User: The target is the N-terminal methionine N(alpha)-acetyltransferase NatE from Neocallimastigaceae, possibly just one domain of it: MHYYNNCYDIPDKDYYVNVTLQPITPYNINAIKHINKMVFPITYNEQFYSDIIFKYNRNLSRLAVINNKPVGNICCRIEPSSNHPIVTENMNEEVLYIMTIAVLQQFRRHSIGTILLNYIINFCKLHTHIKSILLHAQITNKAAISLYIKNGFEIVNIIRDYYKNVDCTDAYLLQKRI

The starting design is a 77-residue minibinder: MLKNALLDIDLNNPEDREVYKAYVDMIKKAGPEVVEKAFKEYPKEAEEALEKYKKSGMSEEEFQVEVVQIVLLLLGQ

Backbone model:
């Protein structure tokens, strides 16, 4: 399964909105599916969503809401560091992998991508066994890459043909050390 | 160890209580057969939950959390 991130923030320092982050549950999973369908060039299968609501820790994913409207989400999983030997130390450490970040295009002027990313960064700071945050992004997604770099991520690898059946097939691997 | 959506849930935390209610409601709509199937497929976990309930003075609500966690093992396969 190949993971997409599409969470631009337009720089507007004076723009201010009340955003809440909610846990993802069976009550609201269809909102995440809808947002991802609008934002990503592929449709994730039922197993992707089943894992989020049944298998993975509930605190690794959040739904962003403005005035009762779902507008974005972040979905992550924990992986052993041994799965990423190029970018991690090999001891009994873990990495957080960001599977998807999505923000509806009409809401990207509200810093929602930053809010979602900062939630996960703060979660990792509170869980000291997590030593890195990892994600993949299309190499042409300059707005998302800029967001990650501003938040302390580095490009640590290029994976050719990571994405299938899309215009840009190549990905950066990005890492933030915690 | 089991690392599902309810790991380390704290029913005194309001957000966690809302999460718990969502899963309880889902299981109620699915019917008792899903619990029966989960206990058959995960008999060690079911036995451990029953032992805790009988011996530790665990509340019925705390036992229900254990039951939901076992159902999530089945549904997360």
């Amino acid at each position: 399964m190949h993971y997409y991130n599409n969470c631009y923030d337009i720089p507007d320092k004076d723009y201010y909105v009340n955003v809440t982050l909610q846990p993802i549950t069976p009550y609201n999973i269809n909102a995440i599916k809808h947002i991802n369908k609008m934002v990503f060039p592929i449709t994730y299968n039922e197993q992707f969503y089943s894992d989020i609501i049944f298998k993975y820790n509930r605190n690794l994913s959040r739904l962003a809401v403005i005035n009762n409207k779902p507008v974005g989400n972040i979905c992550c999983r924990i992986e052993p560091s041994s799965n990423h030997p190029i970018v991690t130390e090999n001891m009994n450490e873990e990495v957080l992998y960001i599977m998807t970040i999505a923000v509806l295009q009409q809401f990207r002027r509200h810093s929602i991508g930053t809010i979602l990313l900062n939630y996960i960064i703060n979660f990792c700071k509170l869980h000291t066994h997590i030593k890195s945050i990892l994600l993949h992004a299309q190499i042409t997604n300059k707005a998302a890459i800029s967001l990650y770099i501003k938040n302390g991520f580095e490009i640590v690898n290029i994976i050719r043909d990571y994405y299938k059946n899309v215009d840009c097939t190549d990905a950066y691997l990005l890492q933030k050390r915690i | 160890m089991l690392k599902n959506a309810l790991l380390d849930i704290d029913l005194n935390n309001p957000e966690d209580r809302e999460v718990y209610k969502a899963y309880v409601d889902m299981i109620k709509k699915a019917g008792p057969e899903v619990v029966e199937k989960a206990f058959k497929e995960y008999p060690k976990e079911a036995e451990e939950a029953l032992e805790k309930y009988k011996k530790s003075g665990m509340s019925e609500e705390e036992f229900q959390v254990e039951v939901v966690q076992i159902v999530l093992l089945l549904l997360g396969q």

Where does it sit?

Advisor: Every structure and outcome here is predicted, and none comes from measurement. The binder's N-terminal loop and first helix lie around the target's Arg58, and that helix also runs along target Pro23, Thr25, Pro26 and Tyr27. The binder's first and fourth helices both meet target Phe54.

User: With that design as the template, is glutamate in place of Gln77 likely to strengthen binding?

Advisor: No, it probably weakens it. Either residue at the binder's C-terminus only grazes target Gln47. Elsewhere, binder Ala5 loses its packing against target Phe54, and binder Ile9 and Val19 lose theirs against target Arg58. The local contacts don't explain these distant losses.

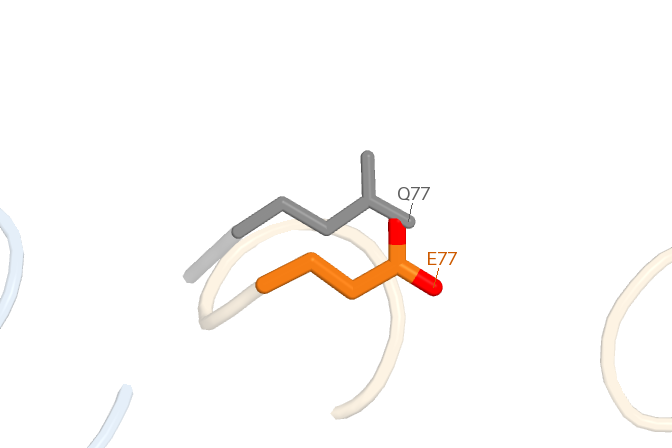
Glutamate (orange) in place of Gln77 (gray), with no target residue, blue in other close-ups, near enough to draw. Throughout, dashed lines are the polar contacts of just the one model drawn; the text follows the consensus of the predictions, so the two can differ.

User: What happens to affinity with asparagine in place of Asp16?

Advisor: Predicted affinity falls sharply. Asp16, in the binder's first helix, forms a salt bridge with target Arg58, whereas the mutant cannot be placed reliably on the target. Asparagine is similar in size but neutral, which suggests that the charge matters.

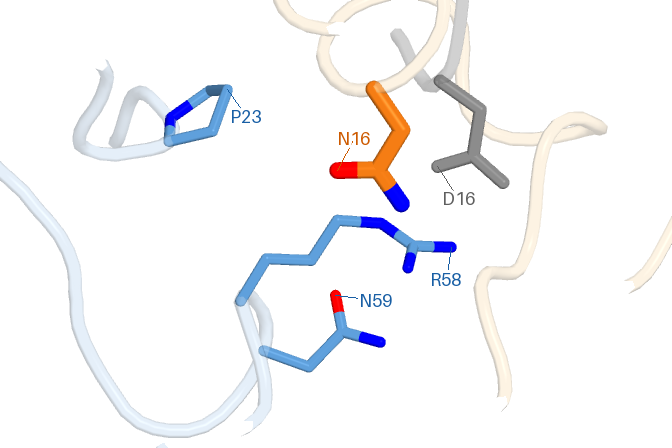
Asparagine in place of Asp16, overlaid on the template's pose beside target Pro23, Arg58 and Asn59.

User: True or false: methionine in place of Leu75 would cost some binding.

Advisor: True, binding is predicted to drop. Both side chains rest against target Phe54 from the fourth helix, but the mutant lacks leucine's backbone hydrogen bond to target Ser50, which may account for the cost.

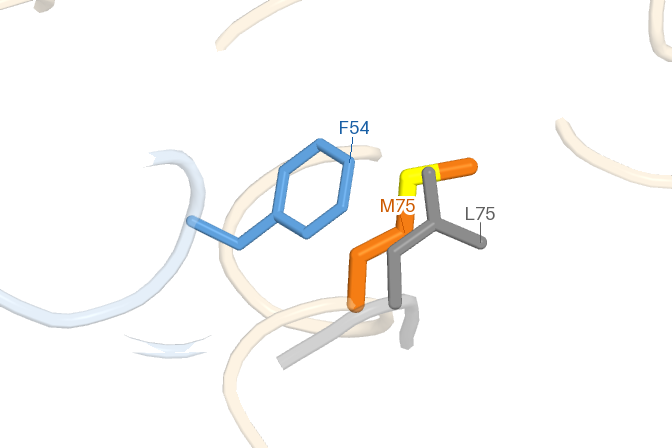
Methionine in place of Leu75, next to target Phe54.

User: Is threonine in place of Glu15 likely to strengthen binding?

Advisor: No, weaker binding is expected. Threonine keeps this first-helix position against target Pro23 but, being short and uncharged, cannot replace glutamate's salt bridge to target Arg62. Binder Val19 also slips off target Arg58.

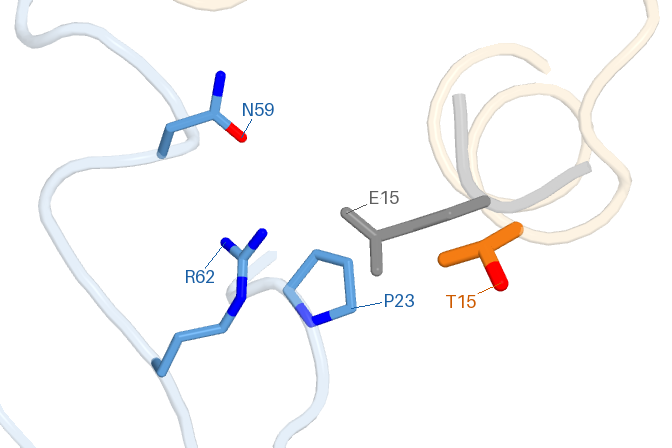
Threonine in place of Glu15, with target Pro23, Asn59 and Arg62.

User: How does affinity respond to threonine in place of Asp16?

Advisor: Computed affinity falls steeply. No dependable bound arrangement emerges, and threonine has no charge with which to recreate the salt bridge to target Arg58. Both neutral replacements thus point toward a need for the carboxylate.

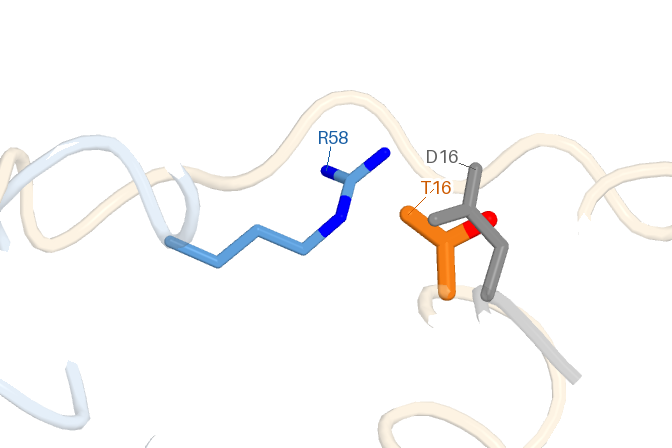
Threonine in place of Asp16, overlaid on the template's pose near target Arg58.

User: True or false: serine in place of Leu6 would cost some binding.

Advisor: True, and the predicted loss is large. Leu6 only brushes target Arg58, and serine makes no lasting contact. Binder Asp8 gains a backbone hydrogen bond to that arginine, but binder Ala5 loses one, along with its packing on target Phe54, and binder Ile9 leaves the arginine. Leucine may help hold the loop in shape.

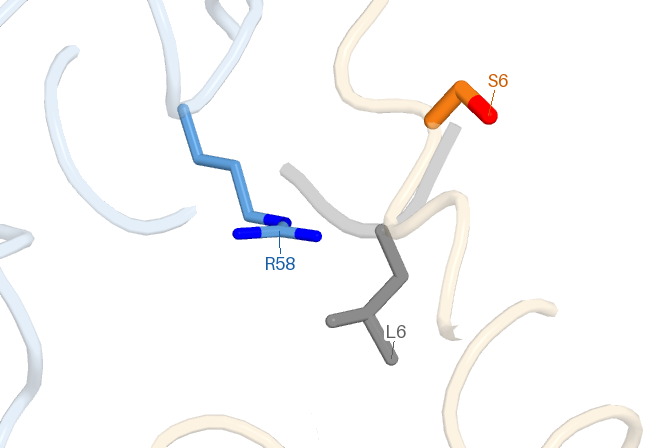
Serine in place of Leu6, near target Arg58.

User: Is glycine in place of Lys21 likely to tighten binding?

Advisor: No, it is probably neutral, so the template stays. Either residue at this first-helix position scarcely reaches target Tyr27. Binder Val19 loses its packing against target Arg58, apparently at little cost.

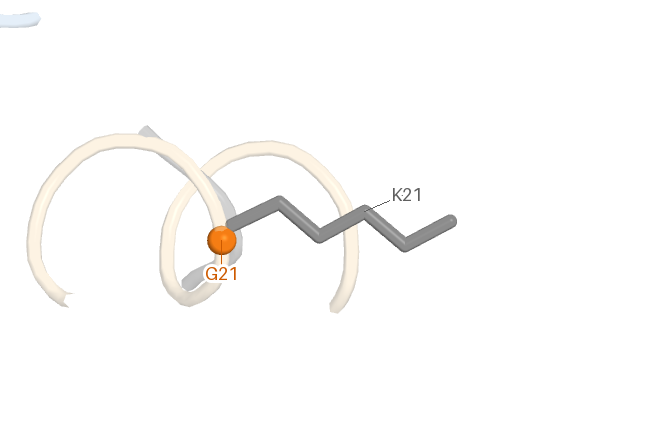
Glycine in place of Lys21, with no target residue close enough to show.

User: What happens to affinity with serine in place of Leu7?

Advisor: Predicted affinity rises, and this mutant becomes the template. Leucine's backbone hydrogen-bonds to target Arg58, while serine's reaches target Asn57 as well. Binder Ala5 also gains a backbone-to-backbone bond with the arginine. Since the gains involve the main chain, a small polar residue may let the loop settle more closely.

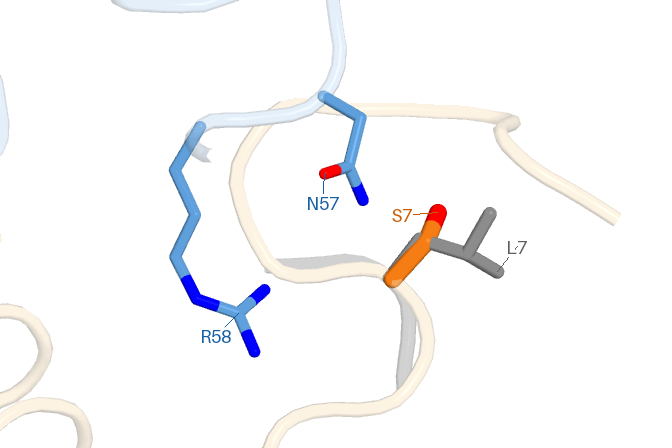
Serine in place of Leu7, beside target Asn57 and Arg58.

User: True or false: isoleucine in place of Leu75 would cost some binding.

Advisor: True, a great deal in the prediction. Isoleucine still meets target Phe54, but the backbone hydrogen bond to target Ser50 disappears, as does one from binder Gln77 to target Gln47. Branching close to the backbone may distort the end of the helix.

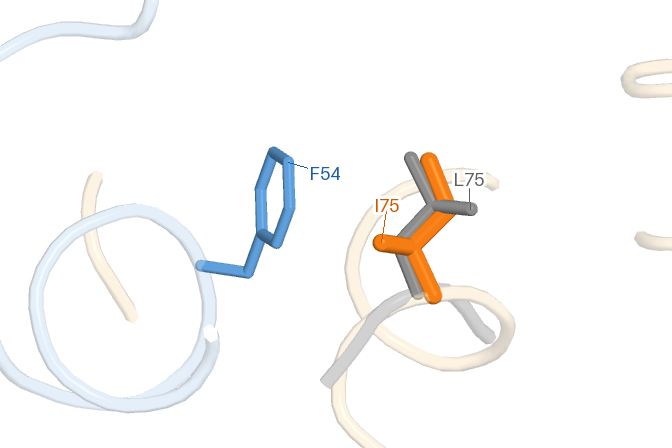
Isoleucine in place of Leu75, next to target Phe54.

User: Is leucine in place of Ile9 likely to strengthen binding?

Advisor: No, predicted binding is about the same, and isoleucine stays. Ile9 lies against target Arg58, while leucine only skims it. A similar hydrophobic residue seems acceptable in this loop even with looser contact.

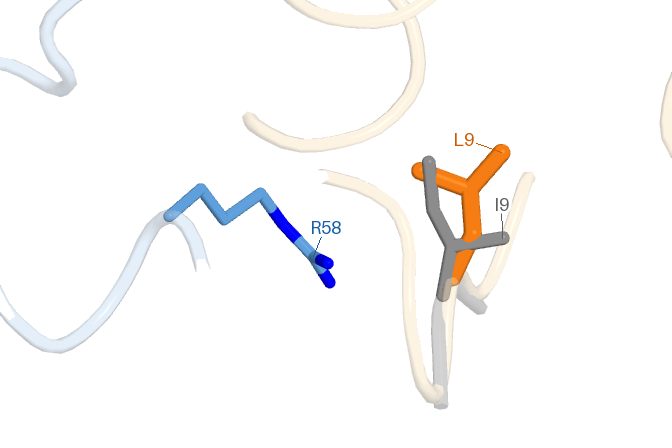
Leucine in place of Ile9, near target Arg58.

User: What does methionine in place of Ala5 do to affinity?

Advisor: Modelled affinity rises, so Met5 joins Ser7 in the template. Alanine packs only against target Phe54, whereas the longer, flexible methionine also reaches target Ile53 and Arg58. Its backbone keeps the bonds to that arginine and trades those to target Phe54 and Tyr56 for one to target Asn57. Binder Leu2 gains contact with target His127. These gains appear to outweigh binder Val19 leaving target Thr25 and binder Leu75 losing its bond to target Ser50.

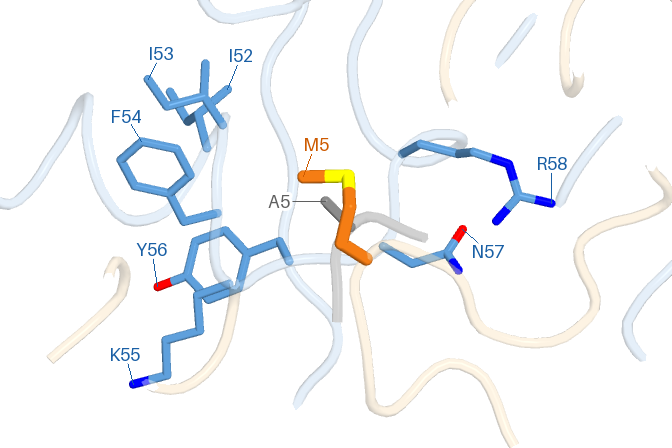
Methionine in place of Ala5, along target residues Ile52 through Arg58.

User: True or false: phenylalanine in place of Met5 would cost some binding.

Advisor: True, the expected loss is large. The ring keeps methionine's packing partners and adds target Tyr56, and binder Asp8 gains a salt bridge to target Arg58. However, position 5 loses its backbone bonds to target Asn57 and Arg58. Binder Asn4 loses its bond to the former, while binder Ser7's bond and Ile9's packing to the latter also go. The rigid ring may push the loop out of position.

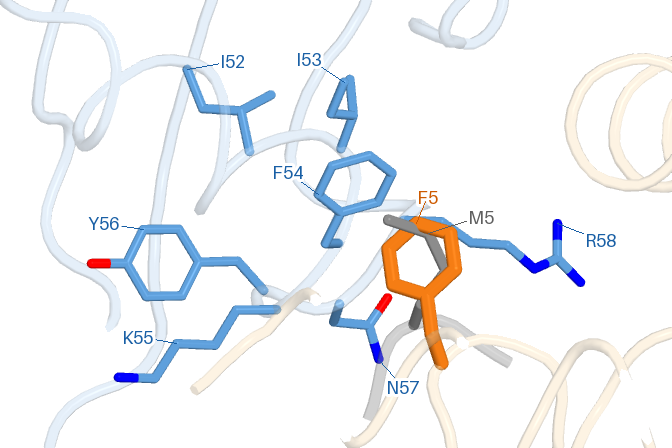
Phenylalanine in place of Met5, along target residues Ile52 through Arg58.

User: Is arginine in place of Tyr23 likely to strengthen binding?

Advisor: No, it probably weakens it greatly. From the first helix, tyrosine nestles against target Pro26, Ile53 and Phe54 and hydrogen-bonds to that isoleucine's backbone. The mutant has no trustworthy placement, plausibly because a flexible, charged side chain suits this nonpolar patch poorly.

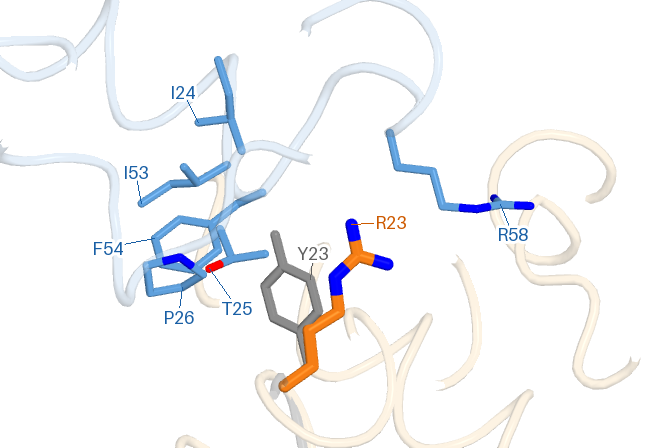
Arginine in place of Tyr23, overlaid on the template's pose among target residues including Pro26, Ile53 and Phe54.

User: What happens to affinity with glutamine in place of Asp8?

Advisor: It is predicted to fall a long way. Aspartate hardly contacts target Arg58, whereas glutamine's backbone bonds to it and binder Val19 regains packing there. Yet binder Leu2 and Asn4 lose contacts with target Asn57, and binder Met5 leaves target Ile53. Aspartate may support the loop's shape or complement the nearby positive charge.

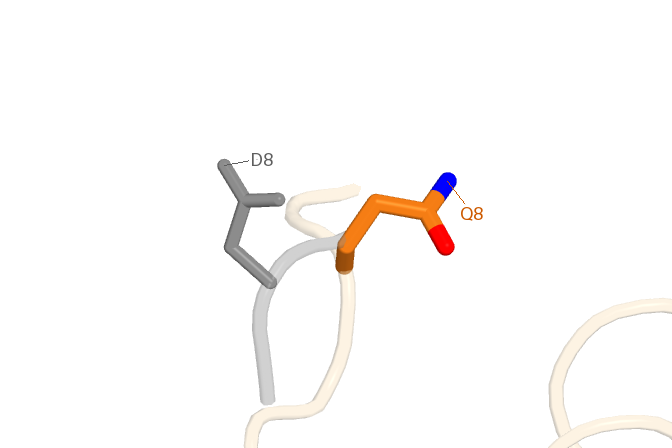
Glutamine in place of Asp8, with the template overlaid on the mutant's pose and no target residue near enough to draw.

User: True or false: asparagine in place of Gly76 would cost some binding.

Advisor: True, computed binding weakens. Glycine, in the fourth helix, only grazes target Gln47, Ser50, Asp51 and Phe54. Asparagine hydrogen-bonds to the first three and leans on the phenylalanine, while binder Met5 and Asp8 gain backbone bonds to target Lys55 and Arg58, respectively. These added contacts leave the decline unexplained.

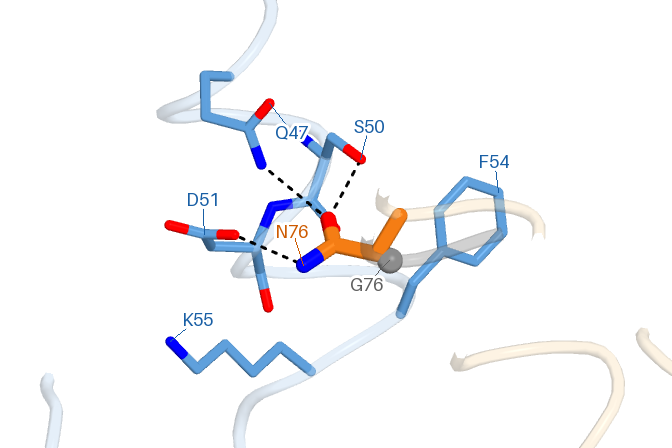
Asparagine in place of Gly76, with target Gln47, Ser50, Asp51, Phe54 and Lys55.

User: On the current template, is methionine in place of Leu75 likely to strengthen binding?

Advisor: No, here it is probably neutral, and leucine stays. Both residues rest against target Phe54. This template already lacks the bond to target Ser50, which may be why the same mutation no longer carries a cost.

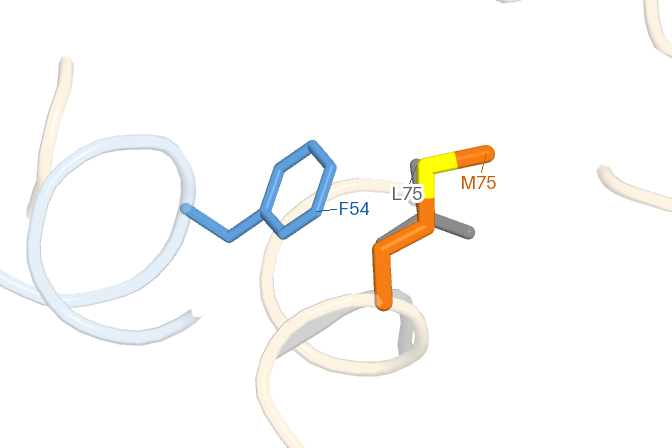
Methionine in place of Leu75, beside target Phe54.

User: How does affinity respond to proline in place of Asp10?

Advisor: Predicted affinity drops steeply. Aspartate makes only glancing contact with target Arg58, yet the mutant finds no convincing position on the target. Direct contacts don't explain this, though proline's restricted backbone may disrupt the loop.

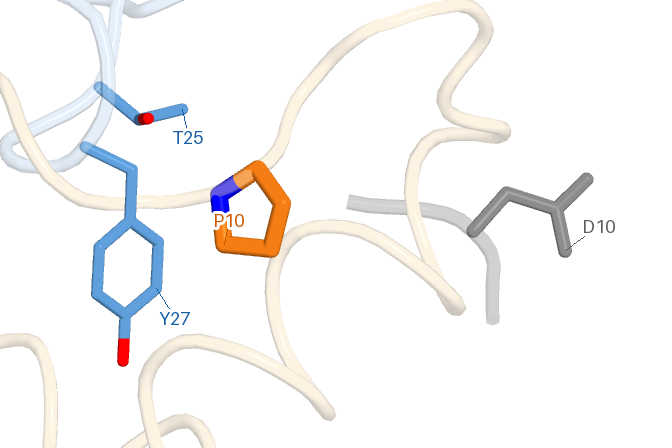
Proline in place of Asp10, overlaid on the template's pose with target Thr25 and Tyr27.

User: True or false: glutamate in place of Ile9 would cost some binding.

Advisor: True, a heavy loss is predicted. Isoleucine lies against target Arg58, and although glutamate could in principle pair with arginine, the mutant's placement is uncertain. Given that leucine is tolerated, this position probably needs a hydrophobic side chain.

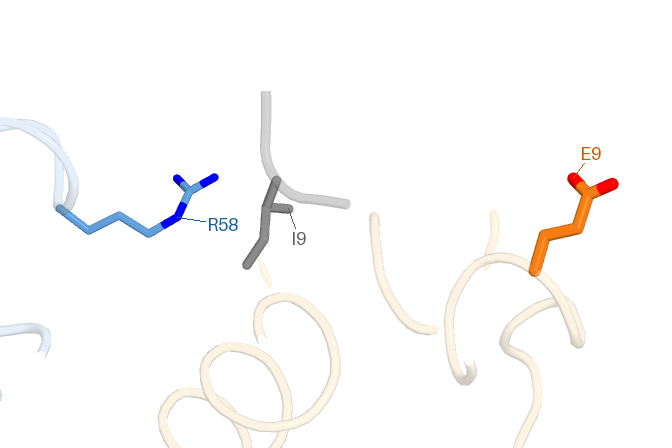
Glutamate in place of Ile9, overlaid on the template's pose near target Arg58.

User: Which design comes out best?

Advisor: The one with serine in place of Leu7 and methionine in place of Ala5, predicted to bind far better than the start: MLKNMLSDIDLNNPEDREVYKAYVDMIKKAGPEVVEKAFKEYPKEAEEALEKYKKSGMSEEEFQVEVVQIVLLLLGQ

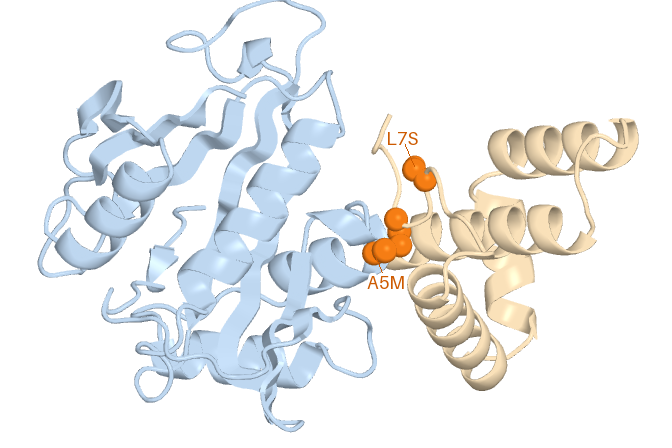
The final complex, with the target pale blue, the binder pale orange, and binder side chains Met5 and Ser7 as orange spheres.

User: What does this target want from a binder?

Advisor: The predictions favor a binder loop whose backbone hydrogen-bonds to target Asn57 and Arg58, with flexible, nonpolar Met5, small Ser7 and a hydrophobic residue at position 9. They also favor keeping binder Leu6, Asp8 and Asp10, despite their scant direct contact.

In the binder's helices, they favor acidic Glu15 and Asp16 opposite target Arg62 and Arg58, aromatic Tyr23 on the patch formed by target Pro26, Ile53 and Phe54, and leucine at position 75 against that phenylalanine, with methionine tolerated in the final design.

They argue against neutralizing those acids, placing charge at binder positions 9, 23 or 77, or introducing phenylalanine at 5, proline at 10, isoleucine at 75 or asparagine at 76. Extra contacts alone do not ensure better predicted binding, especially when the loop gives up its hold on target Asn57 and Arg58.